# Nanobody edits across the helical face of ParE

## The target and its site

The target is the plasmid stabilization system protein ParE from *Brevundimonas*, possibly one domain of it. ParE proteins are best known as the toxin half of toxin–antitoxin pairs.

Target sequence: MKVRLSAQARTDLLGHIAWLDDRSPSAADRAEAAIYLAIDLLTLFPLSGSSCADSTRQFPVRFGRDGYVLRYQVMPDHLLVRRIFHSRQERD

The binder is a nanobody, a single antibody domain that makes its contacts here through three loops, CDR1, CDR2 and CDR3.

Starting binder sequence: EVQLVESGGGLVQAGGSLGLSCSASGLTSSNPIMGWYRQAPGKQREFVARIFGGFLRRYADTVKGRFTISRDNAKNTVYLQMNSLKPEDTAVYYCSSDSLLQGEYWGQGTLVTVSS

Modelled complex:
């Protein structure tokens, strides 16, 4: 299954990575990898996330104390990552 | 079992170009993280480039603008196009893959020598 990121999800990712890179470049690299590995898993098991509104799902990515949450949608021919939230970030 | 086989290494003069390829077999993940690392004599292995999802690319600062990573999803092959090569690019180049289902794998490496 192909992967696509929305424009907002790309912005979310870049923001999270930049925030970490300013503090610890090695942590930034590991966080990016953790997010990608979770997205890859979802392309194999797309229903692993919890159902949300608007036919979206959410999947947690553990990283450090907090981690991230992937909001995604299963499309006919790809997995669309809609948002990438920090775990303590307000969502909706 | 995942197997990664690099090819395309060789001797090239400074300022020249060289393309590396990595053929992958045994991958069960649809979108593994694929990448290139290199190790010069007496140095630690260092990150060069990685690709995810066919379009999300990251490069080490020392190669940005000169190297391009790409993936042919149909062939399970990852490429590294190296332009404007410098003697400090001399190293053994390793292909890598990573996924939650299968973990991390490495190729045997291919030697790139850039002469001044």
């Amino acid at each position: 299954m192909k992967v696509r990121l929305s424009a907002q999800a790309r912005t979310d990712l870049l923001g999270h990575i930049a925030w970490l890179d300013d503090r610890s470049p090695s942590a930034a690299d590991r966080a990016e990898a953790a997010i990608y590995l979770a997205i890859d898993l979802l392309t194999l098991f797309p229903l692993s996330g919890s159902s949300c509104a608007d036919s979206t799902r959410q999947f947690p990515v553990r990283f450090g104390r907090d981690g991230y949450v992937l909001r995604y949608q299963v499309m006919p021919d790809h997995l669309l990552v809609r948002r990438i939230f920090h775990s303590r970030q307000e969502r909706d | 079992e995942v197997q990664l086989v690099e090819s395309g290494g060789g001797l090239v003069q400074a300022g020249g170009s060289l393309g590396l390829s990595c053929s992958a077999s045994g991958l069960t993940s649809s979108n593994p993280i694929m990448g290139w690392y290199r190790q010069a004599p007496g140095k630690q292995r260092e990150f060069v480039a990685r690709i995810f999802g066919g379009f999300l690319r990251r490069y080490a600062d020392t190669v940005k603008g000169r190297f391009t990573i790409s993936r042919d999803n149909a062939k399970n092959t990852v490429y590294l196009q190296m332009n404007s090569l410098k003697p400090e690019d001399t190293a053994v180049y390793y292909c890598s893959s990573d996924s939650l289902l299968q973990g991390e794998y490495w190729g045997q490496g291919t030697l790139v020598t850039v002469s001044s």

Structures and outcomes alike were computed by a structure prediction model; no assay measured any of them. Residues are numbered sequentially along each chain as shown, not by an antibody scheme.

The site centers on a target helix that offers two kinds of surface. Y36, L37, L41 and L44 are largely hydrophobic, while E32 and D40 are acidic. Beside the helix lie the start of the chain (M1), a strand (V3, R4, L5) and R10 from another helical stretch.

## The starting interface

In the starting model, binder CDR1 placed S29 and N31 near target D40, with N31 also hydrogen-bonded to M1 and T43, and set I33 against A33, Y36 and L37. In CDR2, R50 and R58 formed salt bridges with E32, F52 lay on Y36 and I39, F55 on R4 and R10, and L56 on L5 and Y36. In CDR3, D98 and L100 met L37, L100 also reached L41, and L101 covered L41, L44 and F45.

Each trial edited the incumbent, the best design so far. Edits were carried forward only when the result was predicted to bind better.

## Around Y36 and the helix

It was through S30K/I33P/S99D that the binder was modified in trial 1, and its predicted affinity for the target fell sharply. K30 gained a salt bridge with target D29 and D99 a hydrogen bond to Y36, but P33 kept only Y36 of the three residues I33 had covered. The whole pose also shifted. Proline's smaller hydrophobic surface may have contributed, though the three edits cannot be separated.

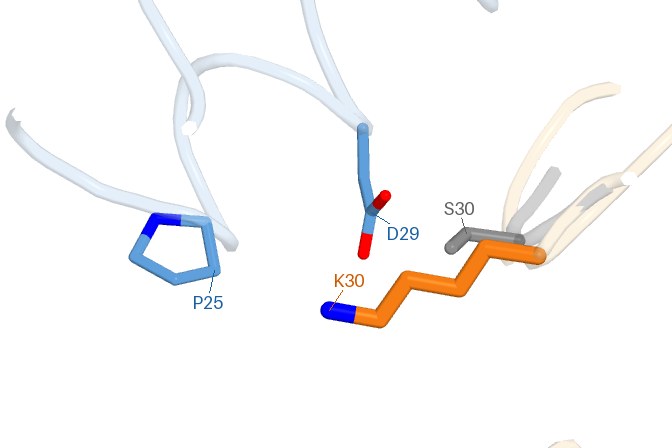
Close-up of S30K with the old binder laid onto the new pose: old side chain gray, new one orange, target residues P25 and D29 blue. Dashes in these pictures mark polar contacts in a single prediction; the text counts only contacts that most of the models share.

After F52I/S99Y in trial 2, the binder was predicted to hold on to the target much more loosely than the incumbent did. F52 had rested on target Y36 and I39, whereas S99 had only brushed L37 and D40. The model found no dependable placement for the variant, so its new contacts cannot be read. Loss of the aromatic ring at 52 is one possible cause; the bulkier residue at 99 is another.

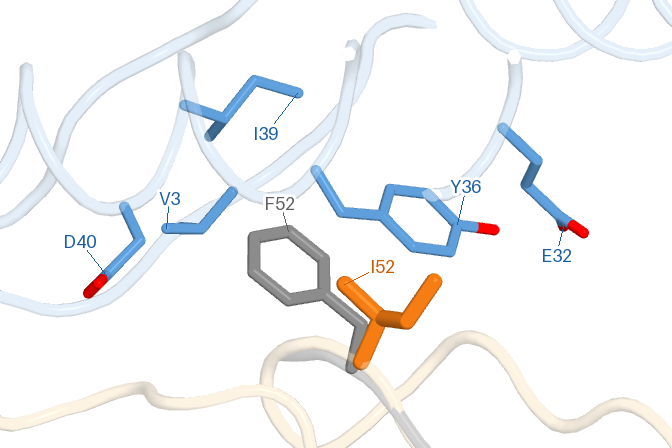
Close-up of F52I, the variant laid onto the earlier design's pose, with target residues V3, E32, Y36, I39 and D40.

The R50K/F52S variant's predicted affinity for the target decreased greatly in trial 3. R50 had paired with target E32, and F52 had covered Y36 and I39. No trustworthy pose emerged. Lysine keeps the positive charge, but serine gives up most of the hydrophobic surface at 52, which may have mattered more.

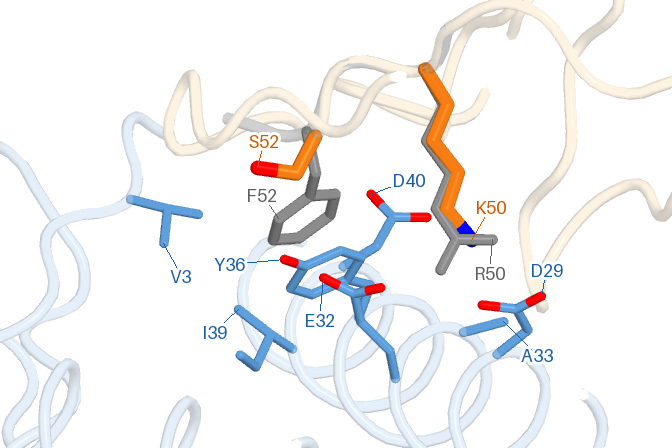
Close-up of R50K/F52S, the variant laid onto the earlier design's pose, with target residues V3, D29, E32, A33, Y36, I39 and D40.

It was through R58Y/S99K that the binder was modified in trial 4, and its predicted affinity for the target fell steeply. R58 had formed a salt bridge with target E32, while S99 touched L37 and D40 only lightly. The variant's placement was too uncertain to interpret. Tyrosine carries no charge to answer the acid, a plausible reason, but the edit at 99 confounds it.

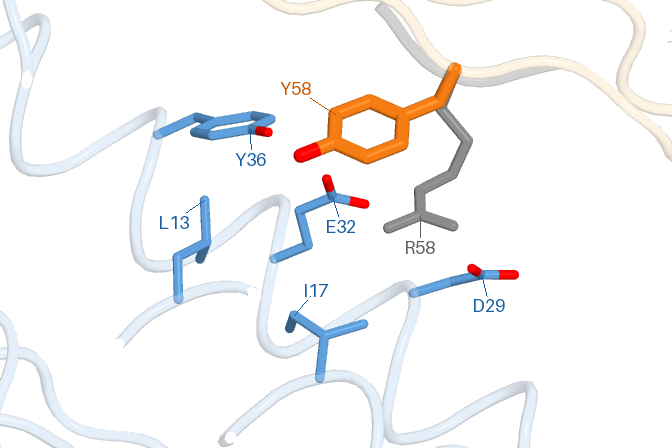
Close-up of R58Y, the variant laid onto the earlier design's pose, with target residues L13, I17, D29, E32 and Y36.

After F55G/L101Y in trial 5, the binder was predicted to hold on to the target far more loosely than the incumbent did. F55 had lain against target R4 and R10, and L101 against L41, L44 and F45. The model could not settle on a pose. Glycine has no side chain with which to replace phenylalanine's contacts, but the share owed to tyrosine at 101 is unknown.

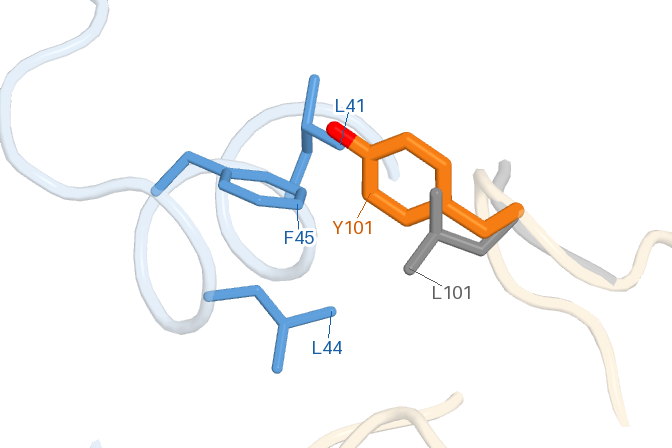
Close-up of L101Y, the variant laid onto the earlier design's pose, with target residues L41, L44 and F45.

## The L44 end and the acidic edge

The T28I/S30G variant's predicted affinity for the target increased in trial 6, and both edits were carried forward. Residue 28 touched target L44 only lightly before and after. S30 had grazed M1, D40, T43 and L44; G30 grazed D40 alone, and L101 lost its contact with L44. These contacts do not explain the gain, and neither edit can be credited separately.

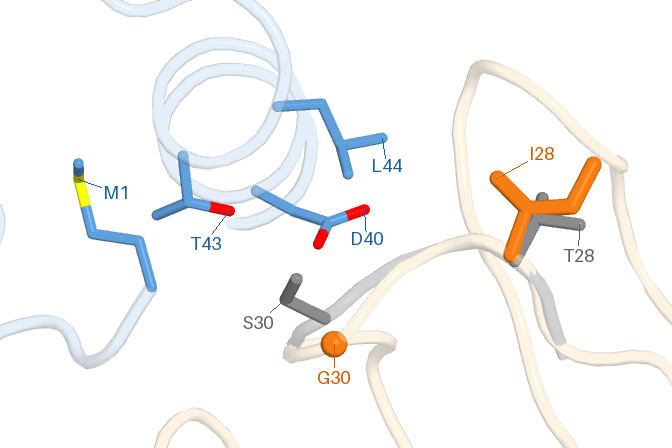
Close-up of T28I/S30G, with target residues M1, D40, T43 and L44.

It was through R58F/D98Y/L100V that the binder was modified in trial 7, and its predicted affinity for the target fell sharply. In the incumbent, R58 bridged target D29 and E32, D98 lay on L37, and L100 covered L37 and L41. No reliable pose replaced these contacts. Losing the positive charge at 58 probably hurt, although three positions changed at once.

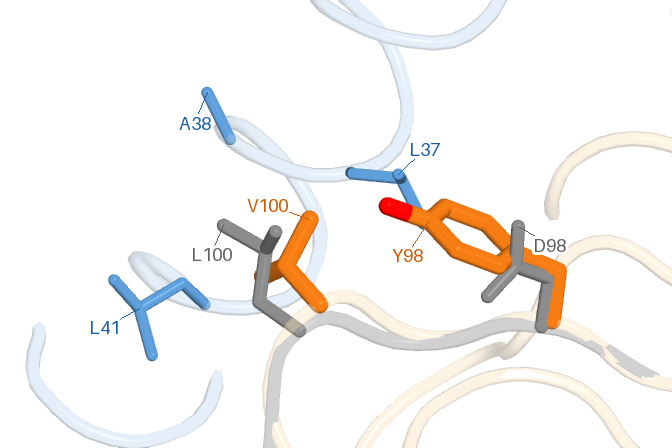
Close-up of D98Y/L100V, the variant laid onto the earlier design's pose, with target residues L37, A38 and L41.

After S29L/L56M in trial 8, the binder was predicted to hold on to the target much more loosely than the incumbent did. S29 had a hydrogen bond to target D40; L29 merely grazed L44, and N31 lost its packing on D40. M56 kept Y36 but gave up L5. Leucine's side chain cannot form a hydrogen bond, which may account for part of the loss.

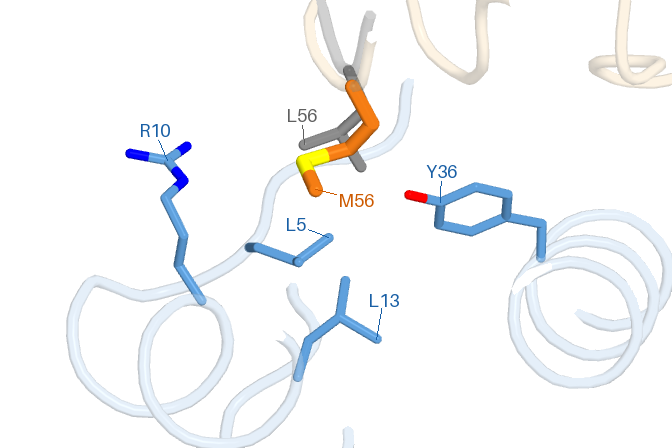
Close-up of L56M, with target residues L5, R10, L13 and Y36.

The N31W/R58L variant's predicted affinity for the target decreased greatly in trial 9. N31 had bonded to the backbone of target M1, to T43 and, through its own backbone, to D40; R58 had bridged D29 and E32. The variant had no dependable pose. Large, mostly hydrophobic tryptophan is a poor substitute for a small polar residue, and leucine has no charge, so either edit could be responsible.

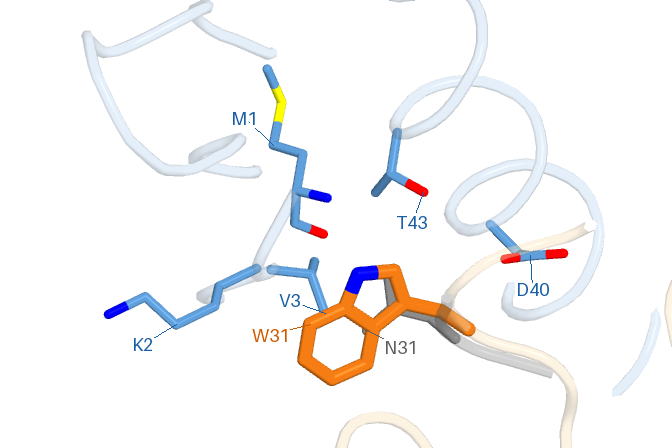
Close-up of N31W, the variant laid onto the earlier design's pose, with target residues M1, K2, V3, D40 and T43.

It was through N31S/I33Y/D98Y that the binder was modified in trial 10, and its predicted affinity for the target fell far below the incumbent's. N31 had held M1, D40 and T43, I33 had covered A33, Y36 and L37, and D98 had lain on L37. The model gave no clear placement. Tyrosine may be too bulky where isoleucine had fitted, but the edits cannot be told apart.

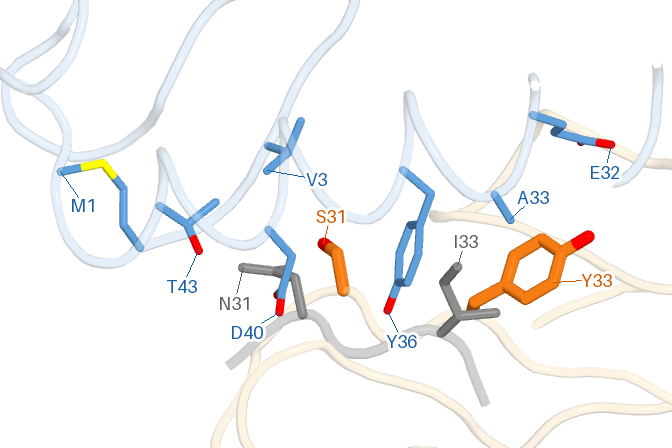
Close-up of N31S/I33Y, with target residues M1, V3, E32, A33, Y36, D40 and T43.

After R58Y alone in trial 11, the binder was predicted to hold on to the target far more loosely than the incumbent did. The salt bridges from R58 to target D29 and E32 were the contacts at stake, and no confident placement followed. With nothing else changed, this trial ties the loss to position 58, probably because tyrosine lacks a positive charge.

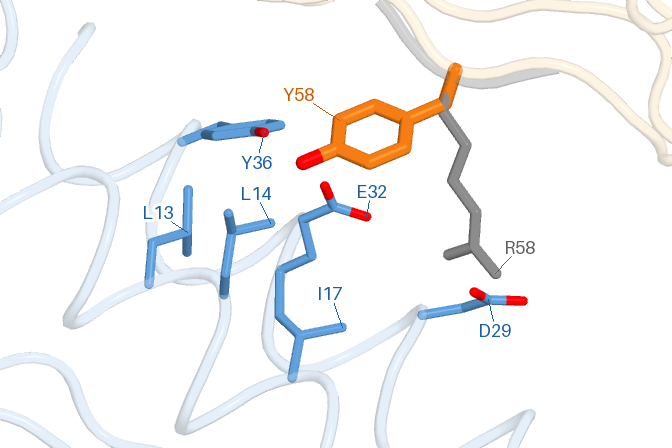
Close-up of R58Y, the variant laid onto the earlier design's pose, with target residues L13, L14, I17, D29, E32 and Y36.

## Loop tips and the neighboring strand

The I28T/G30S/G53L variant's predicted affinity for the target decreased sharply in trial 12. I28 had only grazed target L44, G30 had grazed D40, and G53 had no steady contact. The variant's pose could not be trusted. Such faint contacts do not explain so large a loss; leucine's added bulk at 53 is one possibility.

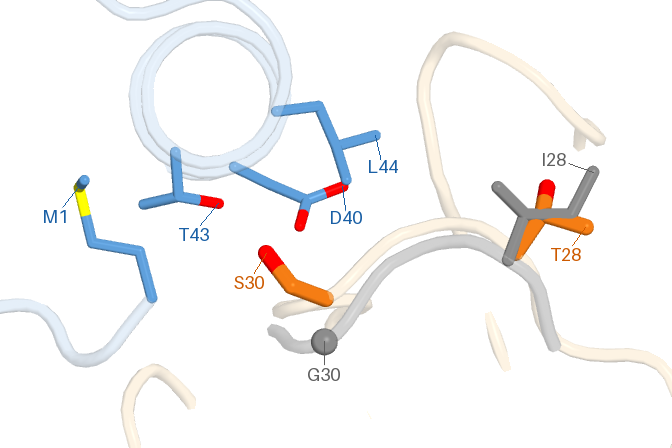
Close-up of I28T/G30S, the variant laid onto the earlier design's pose, with target residues M1, D40, T43 and L44.

It was through F52Y/G53L/S99R that the binder was modified in trial 13, and its predicted affinity for the target fell steeply. F52 had covered target Y36 and I39, S99 had brushed L37 and D40, and G53 had stood clear. No firm pose was found. Tyrosine keeps the ring at 52, so the added bulk at 53 and 99 may have done the harm, though this remains unresolved.

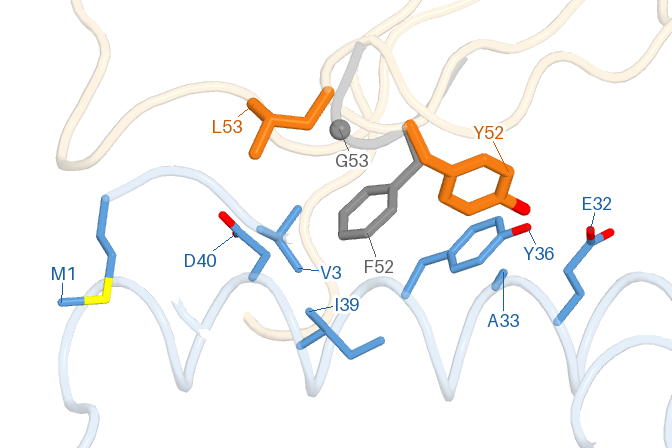
Close-up of F52Y/G53L, the variant laid onto the earlier design's pose, with target residues M1, V3, E32, A33, Y36, I39 and D40.

After P32K/I33F/F55E in trial 14, the binder was predicted to hold on to the target much more loosely than the incumbent did. P32 had grazed target D40, I33 had covered A33, Y36 and L37, and F55 had lain on V3, L5 and R10. The resulting pose was unreliable. Glutamate could in principle pair with R10, but it is a poor match for V3 and L5, which may have contributed.

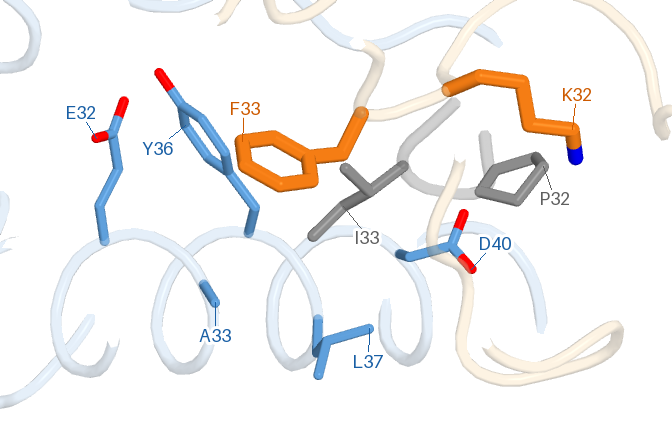
Close-up of P32K/I33F, with target residues E32, A33, Y36, L37 and D40.

## CDR3 over the helix, CDR2 beside it

The L100A variant's predicted affinity for the target increased in trial 15, and the edit was carried forward. L100 had lain on target L37 and L41. A100 kept L41, packed on D40 and gained a backbone hydrogen bond to D40, while L101 regained L44 and added to its packing on F45. N31 lost its own backbone bond to D40. Alanine's smaller size may have allowed the new backbone contact.

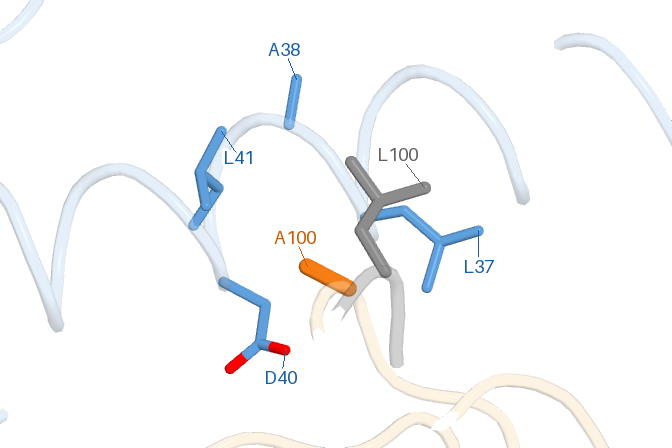
Close-up of L100A, with target residues L37, A38, D40 and L41.

It was through F52M that the binder was modified in trial 16, and its predicted affinity for the target fell sharply. M52 kept the contacts of F52 with target Y36 and I39 and even added V3, so the contact pattern does not explain the loss. The missing aromatic ring is the plainest chemical difference.

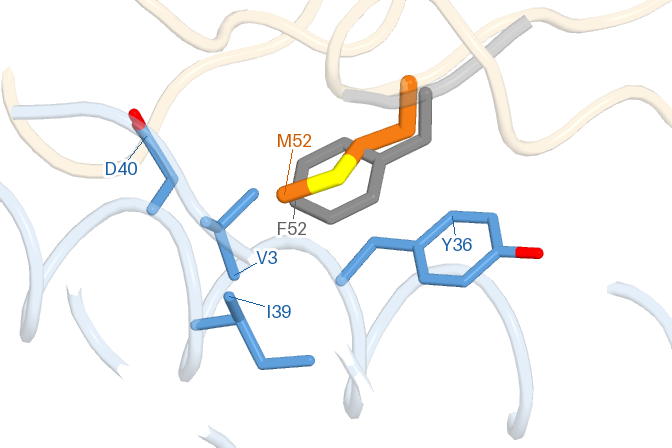
Close-up of F52M, with target residues V3, Y36, I39 and D40.

After F52I in trial 17, the binder was predicted to hold on to the target far more loosely than the incumbent did. I52 stayed on target Y36 but exchanged I39 for E32. A smaller, non-aromatic side chain beside an acid is probably a worse match than phenylalanine on I39.

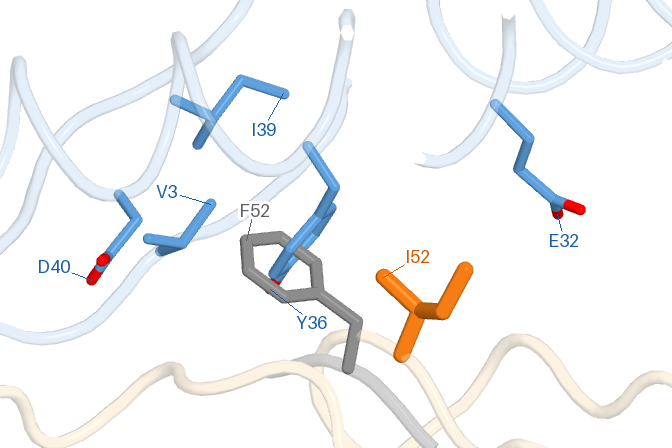
Close-up of F52I, with target residues V3, E32, Y36, I39 and D40.

The G30S/R58K/D98R variant's predicted affinity for the target increased in trial 18, and all three edits were carried forward. K58 made a salt bridge with target D29 in place of R58's with E32. R98 lay on L37 as D98 had, and S30 lightly touched M1 and D40. Elsewhere, I28 now packed on L44 and N31 on V3, while F55 lost V3. Lysine preserved the positive charge at 58, but the gain cannot be assigned to any one edit.

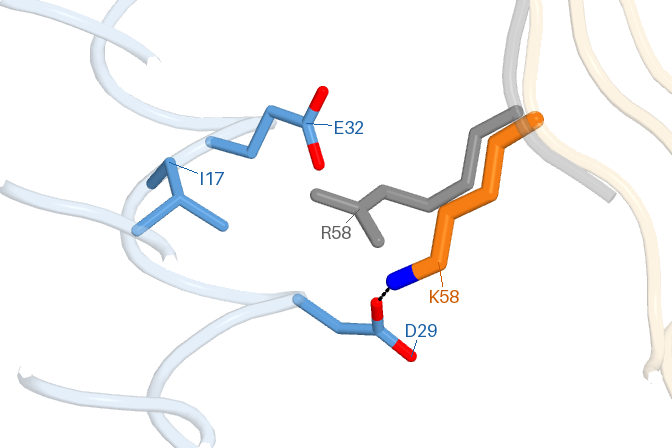
Close-up of R58K, with target residues I17, D29 and E32.

It was through I33V/R50L/L101Y that the binder was modified in trial 19, and its predicted affinity for the target fell steeply. I33 had covered target A33, Y36 and L37, R50 had bridged D29 and E32, and L101 had lain on L44 and F45. No dependable pose remained. Leucine at 50 cannot replace the lost charge, a likely but unisolated cause.

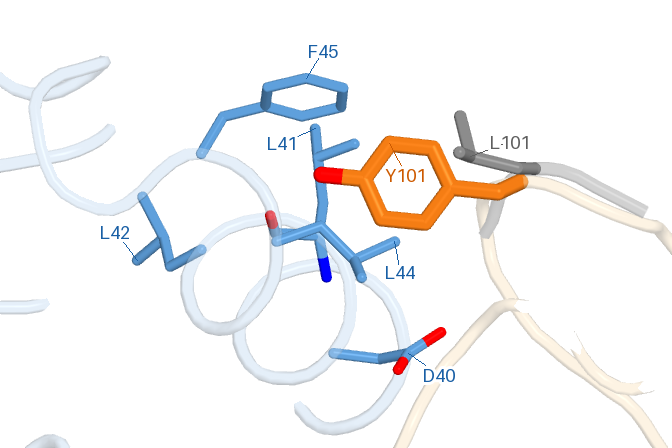
Close-up of L101Y, the variant laid onto the earlier design's pose, with target residues D40, L41, L42, L44 and F45.

## The complete interface

The design from trial 18 finished as the best overall. It differs from the start by T28I, R58K, D98R and L100A, and it was predicted, with a confident interface, to bind far more tightly.

Final binder sequence: EVQLVESGGGLVQAGGSLGLSCSASGLISSNPIMGWYRQAPGKQREFVARIFGGFLRKYADTVKGRFTISRDNAKNTVYLQMNSLKPEDTAVYYCSSRSALQGEYWGQGTLVTVSS

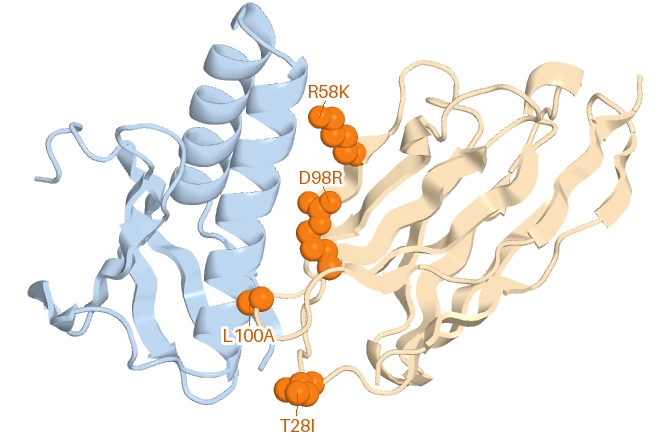
The whole final complex, with the target pale blue, the binder pale orange, and side chains that differ from the start shown as orange spheres.

## What this target wants from a binder

The predictions favor positive charge facing target D29 and E32. At binder position 58, arginine and lysine both appeared in improved designs, while tyrosine failed even alone; phenylalanine and leucine failed in combinations. Arginine at 50 also serves this acidic edge, but its replacements were never tested alone.

Position 52 favors phenylalanine against Y36 and I39. Methionine and isoleucine each failed alone, so hydrophobicity by itself was not enough. Tyrosine there remains unsettled, because it was tried only alongside other edits.

At position 100, alanine was predicted to be better than leucine, which favors a small residue where the loop backbone meets D40. Nearby, leucine at 101 suits L44 and F45, and isoleucine at 33 suits A33, Y36 and L37. Their replacements failed only in company, so these preferences are tentative.

Small polar residues at 29 and 31 suit D40, M1 and T43, again without isolated tests. Position 98 accepted arginine within an improved set, whereas tyrosine appeared only in failed ones. Bulk at 53 and any replacement of S99 are best approached cautiously: every such variant fared far worse, but always with other edits present. The clearest things to avoid are removing the charge at 58 and trading the phenylalanine at 52 for a non-aromatic side chain.